Reading a minibinder interface with a Nocardioides PKD domain-containing protein

The target, taken from a PKD domain-containing protein of Nocardioides, had this sequence: MALPFECMSVPTSLGANPSDLCAPPDPAAPVPVAAAAPGVPGVPGAPAAPAPPQVTSGLVAEALRRVPLPAAVIEVQPPNGRTLVNFDTNFFTAAGDLDRTITLLGQQVDLQISAASYTWVFGDGQSLQTTSPGAAYPQLDVTHRYLGAGEVEVRVDVTYTAQFSVEGGPFAPVPGSVTVAGGPEPLQVVEARPTLVG

The starting design was a 77-residue minibinder: NSKNPPQDIADMKLELDLKKKTLILSLPDEMDEEMKKYVRARMPDILPEILKGPATITSKDPYSEDGFSKVRYTYVN

A model of the two together, with the target as the first chain:
Amino acid sequence: MALPFECMSVPTSLGANPSDLCAPPDPAAPVPVAAAAPGVPGVPGAPAAPAPPQVTSGLVAEALRRVPLPAAVIEVQPPNGRTLVNFDTNFFTAAGDLDRTITLLGQQVDLQISAASYTWVFGDGQSLQTTSPGAAYPQLDVTHRYLGAGEVEVRVDVTYTAQFSVEGGPFAPVPGSVTVAGGPEPLQVVEARPTLVG
Amino acid sequence: NSKNPPQDIADMKLELDLKKKTLILSLPDEMDEEMKKYVRARMPDILPEILKGPATITSKDPYSEDGFSKVRYTYVN
Repeated sequence: MALPFECMSVPTSLGANPSDLCAPPDPAAPVPVAAAAPGVPGVPGAPAAPAPPQVTSGLVAEALRRVPLPAAVIEVQPPNGRTLVNFDTNFFTAAGDLDRTITLLGQQVDLQISAASYTWVFGDGQSLQTTSPGAAYPQLDVTHRYLGAGEVEVRVDVTYTAQFSVEGGPFAPVPGSVTVAGGPEPLQVVEARPTLVG
Repeated sequence: NSKNPPQDIADMKLELDLKKKTLILSLPDEMDEEMKKYVRARMPDILPEILKGPATITSKDPYSEDGFSKVRYTYVN
């Protein structure tokens, strides 16, 4: 059973040596499998060796906040940084689910990180939250119409949730979420201006 | 307008004849083909915005000229 945790970044973790332990250390018995070995096995009359530290979901949640996650790249159609007033400008991102592996309390923790939602910031004071990452034309999944000409900055922020597995064990949810601000992109909004002929 | 041929919507050309009720859309040949399809698909929405009023396209006449993929639209309003 994996538990959440924070010892990699907790300066007061006190396990004994290899034994960078956050929770009570373990005697040497392999079954039930406690992490082996920080405690001194029994001298008669000595206190029992402390139980080994456990990776808790709270510790994993704190570690997740420090995992470097990429800023999403917003993609815009029409391309090349220009769109028209009152035109369906299309948005999408390749940002999505991630896998990461970290070490906590000397244990391997596998993270399955899911892009749970996307917040599209259109730069004109409007925003939209979706569960879809958008799609390129012809799938106009995430669109926005600008009502005035001018320059805006657009971005998409991704809110991640995660599950974790300790040492190949079953996955459990990481409490909470992490939102990563996207990279801003400039977008020029212009009016269509035909040449009059005839 | 860049070192590479531009492929954005601002590089399209629009010629409007209010007497004949025609609009000619010109897209550079080097524009990405999916983007050309996207722009052409949006012309029913773009034309009323240009005219500041309702308009319905009644014919589409595609042709090529001078490095452009062109469409002559006829409309009613």

The site consisted mostly of loops. The target's stretch from Q77 to N90 mixed nonpolar residues (P78, L84, F87) with charged ones (R82, D88). Y137, L140 and R145 added to the surface, as did the tail from E191 to G198.

All structures here were modelled, and every effect on binding was a computational judgment rather than a measurement. Each mutant was compared with the reference, meaning the best design up to that point.

The first mutant changed K to D at position 37, in the binder's helix, where the lysine lay against the target's Y137. The mutation was predicted to be advantageous and entered the reference. The aspartate only grazed Y137, while the binder's Y38 left the target's L140 and hydrogen-bonded to the backbone of Q77. The benefit may have come from this shift next door.

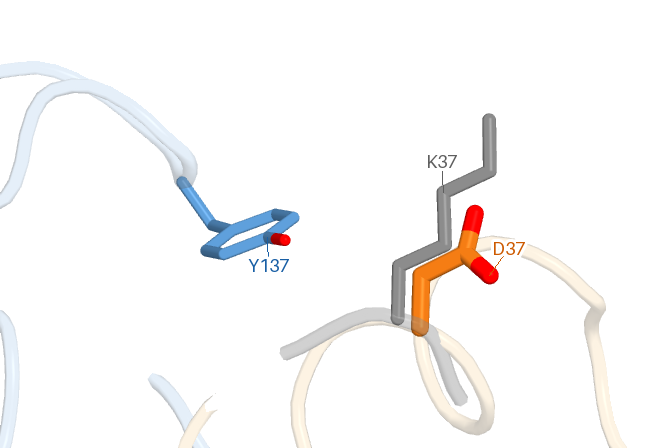
K to D at position 37 beside the target's Y137, with the old side chain gray, the new one orange and target residues blue. Only one of the repeated predictions is pictured each time, with dashes for its possible hydrogen bonds; a bond that most other predictions lack is treated as absent in the text.

D to F at position 17 replaced a residue of the binder's first strand that touched the target's V197. It was computed to be unfavorable and was dropped. Phenylalanine still met V197, and the contacts offered no clear explanation.

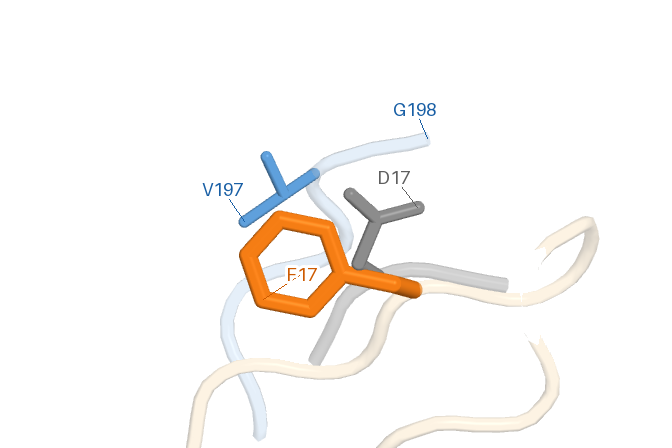
D to F at position 17, with the target's V197 and G198.

R to K at position 42 altered a helix residue that leaned on the target's F87 and held D88 through both a salt bridge and a hydrogen bond to its backbone. The swap was predicted to be tolerated, without gain, so the reference stood. Lysine lost the backbone bond but kept the rest, probably because it is also long and positive.

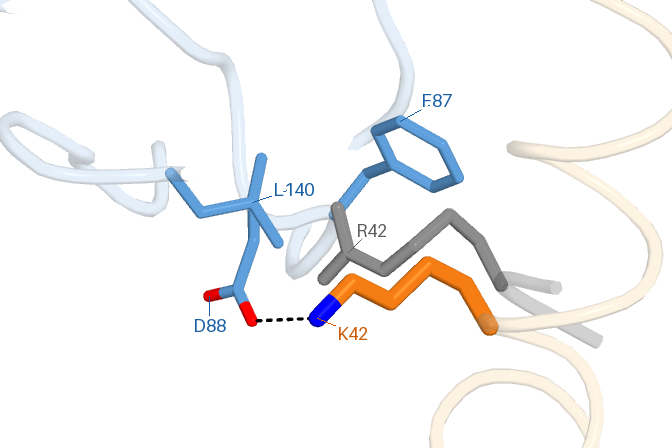
R to K at position 42, with the target's F87, D88 and L140.

L to S at position 16 concerned a strand leucine that rested against the target's P194 and L196, its backbone hydrogen-bonded to those of T195 and V197. This mutation was predicted to be damaging, and leucine stayed. The mutant could not be placed reliably on the target, so its contacts were unknown. A small polar serine presumably could not supply the nonpolar surface that supported the strand pairing.

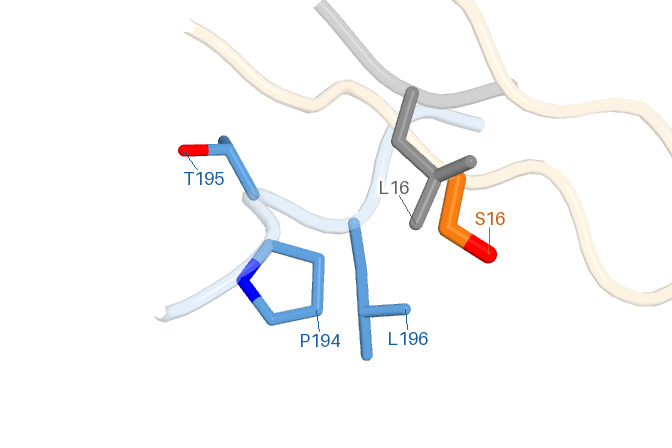
L to S at position 16, with the target's P194, T195 and L196.

I to Q at position 9 fell in a binder loop, where isoleucine nestled among the target's P78, R82, L84 and F87. It was expected to reduce affinity and was not kept. Here too the modelled binding position was uncertain, though a polar amide would plausibly be a poor match for this largely hydrophobic patch.

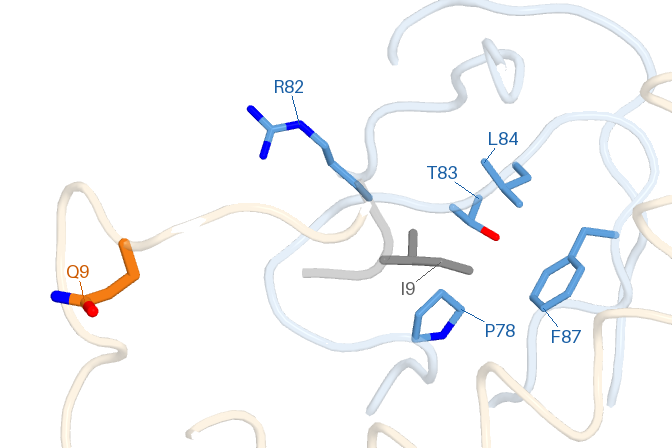
I to Q at position 9, laid onto the earlier design's pose, with the target's P78, R82, L84 and F87.

M to L at position 35 changed a helix residue lying across the target's P78 and P79. The computed effect was about neutral, and methionine remained. Leucine covered the same prolines, suggesting that either nonpolar side chain could serve.

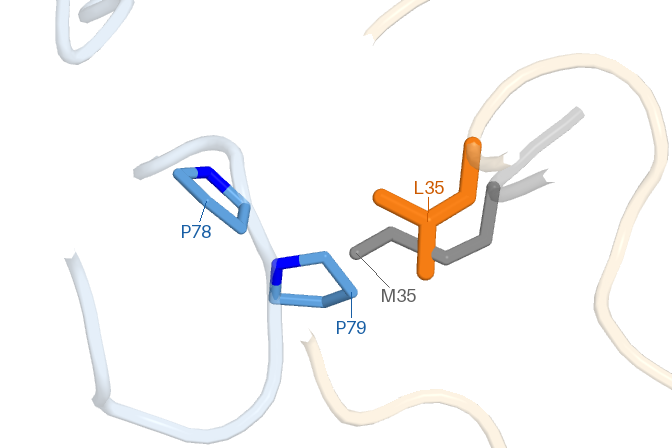
M to L at position 35, with the target's P78 and P79.

Further along the helix, D to N at position 45 replaced an aspartate that sat close to the target's D88. The mutation was predicted to stabilize the complex greatly, and this mutant became the reference. Asparagine hydrogen-bonded to D88, and the binder's Y38 gained a bond to the backbone of the target's N90. An amide has nearly the shape of a carboxylate without its charge, so relief of repulsion between the acids was the likely reason.

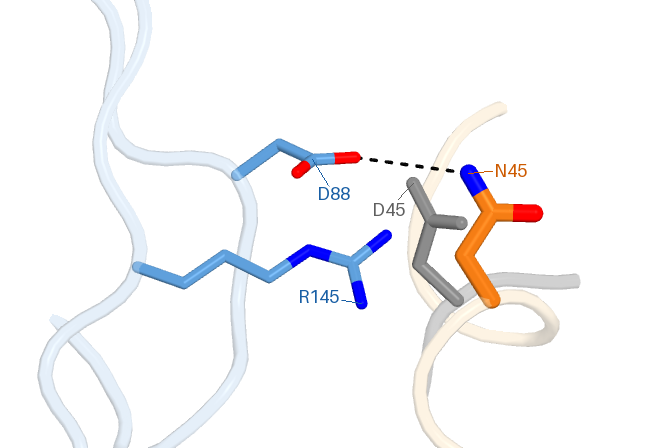
D to N at position 45, with the target's D88 and R145.

Y to E at position 38 exchanged a helix tyrosine that contacted the target's Q77, P78, F87, Y137 and L140 and hydrogen-bonded to the backbone at Q77, D88 and N90. It was predicted to be severely damaging and was discarded. Glutamate retained only the contact with F87 and brought a negative charge near D88. Lost packing and repulsion probably both contributed.

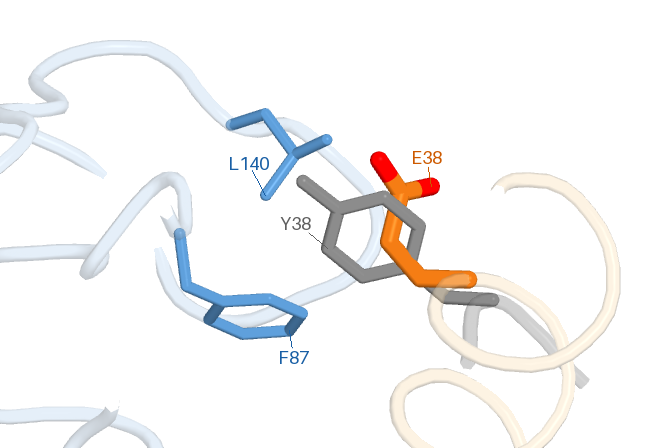
Y to E at position 38, with the old binder laid onto the new pose beside the target's F87 and L140.

In the binder's strand, L to T at position 14 changed a residue that touched the target's P194 and paired backbone to backbone with T195. The result was computed to be unfavorable, leaving the reference unchanged. Threonine preserved both interactions, although the binder's M43 lost touch with the target's F87. The smaller, more polar side chain may have covered the proline less well.

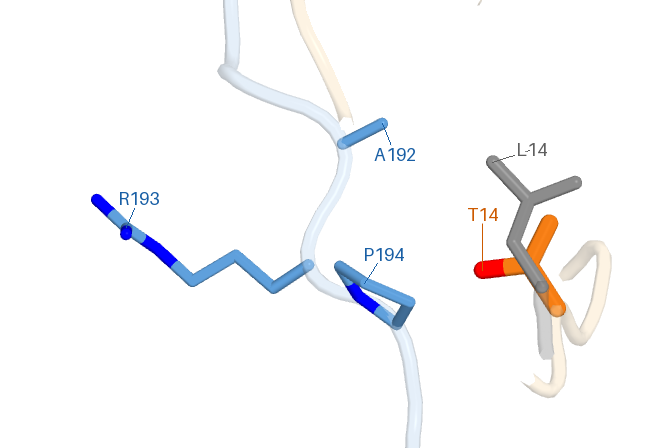
L to T at position 14, with the target's A192, R193 and P194.

Y to T at position 38 returned to the tyrosine that spanned the target's F87, Y137 and L140. A large reduction in affinity was expected, and the mutant was set aside. Threonine made only a glancing contact with Y137. It carries a hydroxyl as tyrosine does, but was apparently too short to reach the target's backbone.

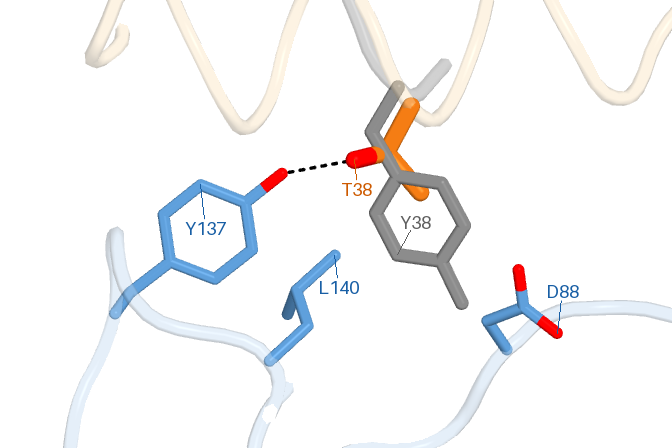
Y to T at position 38, with the old binder laid onto the new pose beside the target's D88, Y137 and L140.

Y to R at position 38 put a long, positive side chain in place of that same ring and its hydrogen bonds. This was predicted to destabilize the complex strongly, so tyrosine stayed. Arginine reached the target's F87, Y137 and L140, but missed Q77 and P78 and made none of the backbone bonds. Together, the substitutions suggested that the position needed tyrosine's combination of a flat ring and a well-placed hydroxyl.

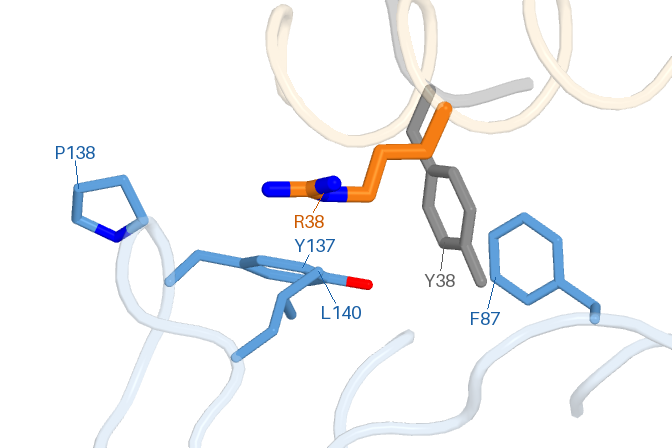
Y to R at position 38, with the old binder laid onto the new pose beside the target's F87, Y137, P138 and L140.

M to R at position 35 revisited the methionine on the target's P78 and P79. It was computed to be unfavorable and was not carried forward. Arginine hydrogen-bonded to the backbone of P79 and N80, but left P78 and approached the positive R82. The binder's I9 also lost contact with the target's P78 and F87. Since leucine had been tolerated, the added charge and disturbed packing probably outweighed the new bonds.

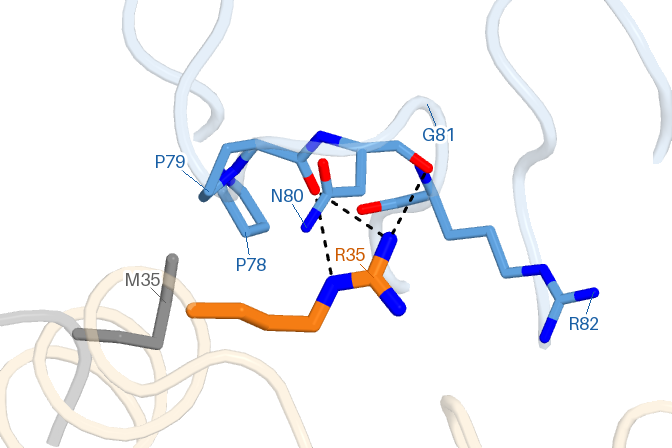
M to R at position 35, with the target's P78 through R82.

R to N at position 42 replaced an arginine that now touched the target's F87 and L140 and formed a salt bridge with D88. The mutation was expected to enhance affinity substantially and joined the reference. Asparagine gave up the salt bridge, stayed against F87 and hydrogen-bonded to the backbone of D88, while the binder's I46 reached the target's L84. A compact, neutral residue may have fitted better than arginine or lysine, particularly with the target's positive R145 nearby.

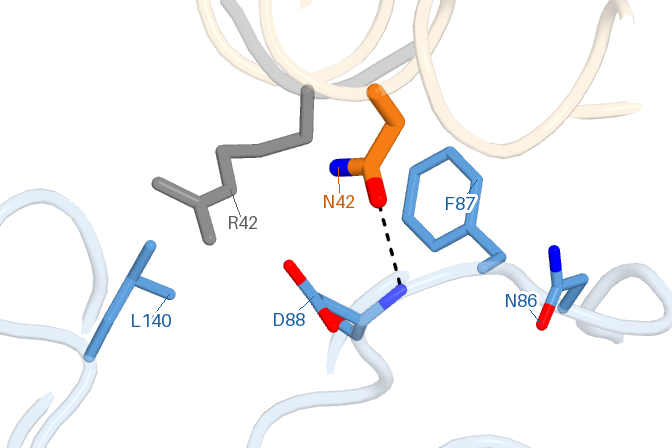
R to N at position 42, with the target's N86, F87, D88 and L140.

M to W at position 12 enlarged a binder loop residue that rested on the target's L84. It was predicted to be tolerated but no better, and methionine was retained. Tryptophan also reached the target's P78 and F87, while other contacts slipped, including the bond from the binder's N45 to the target's D88. Gains and losses may have cancelled.

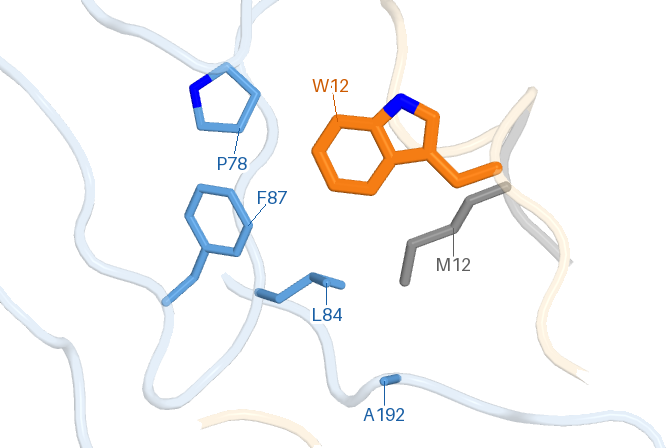
M to W at position 12, with the target's P78, L84, F87 and A192.

E to L at position 34 swapped a helix residue lying against the target's Y137. Little change in affinity was expected, and the reference held. Leucine kept that contact, which apparently did not depend on charge. The binder's N45 again lost its bond to the target's D88, hinting that removing the charge at position 45 had mattered more than the bond.

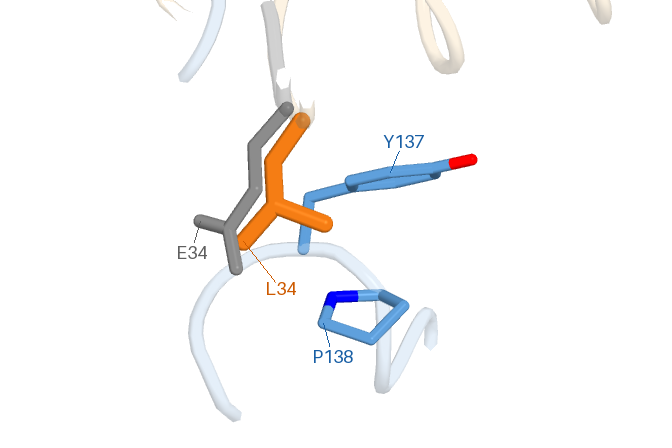
E to L at position 34, with the target's Y137 and P138.

The best design carried K to D at position 37, R to N at position 42 and D to N at position 45. Its interface was modelled with confidence and computed to be far more favorable than that of the start.

Its sequence was: NSKNPPQDIADMKLELDLKKKTLILSLPDEMDEEMKDYVRANMPNILPEILKGPATITSKDPYSEDGFSKVRYTYVN

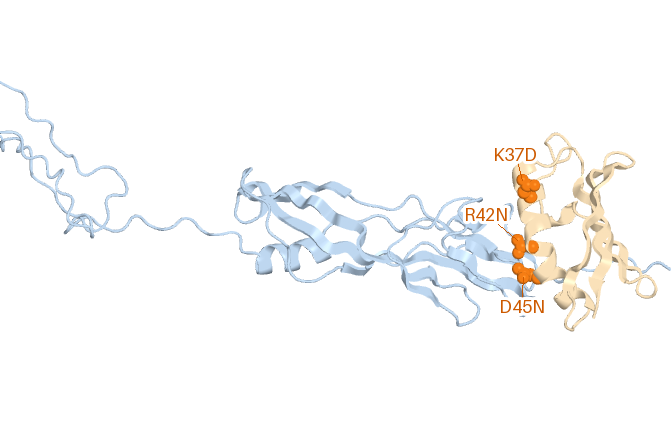
The final complex, with the target pale blue, the binder pale orange and the side chains that differ from the start as orange spheres.

For this target, the predictions favored a binder anchored by tyrosine at position 38, with its ring among the target's F87, Y137 and L140 and hydrogen bonds to the nearby backbone. They favored leucines at binder positions 14 and 16, on a strand paired with the target's tail, and nonpolar side chains at positions 9 and 35 around the target's P78. Facing the target's D88, neutral asparagines did best at positions 42 and 45, even at the cost of a salt bridge. Aspartate was preferred to lysine at position 37 and to phenylalanine at 17, while positions 12 and 34 accepted the alternatives tried. The predictions argued against replacing the binder's Y38, putting polar residues at 9, 14 or 16, or setting a like charge beside the target's D88 or R82.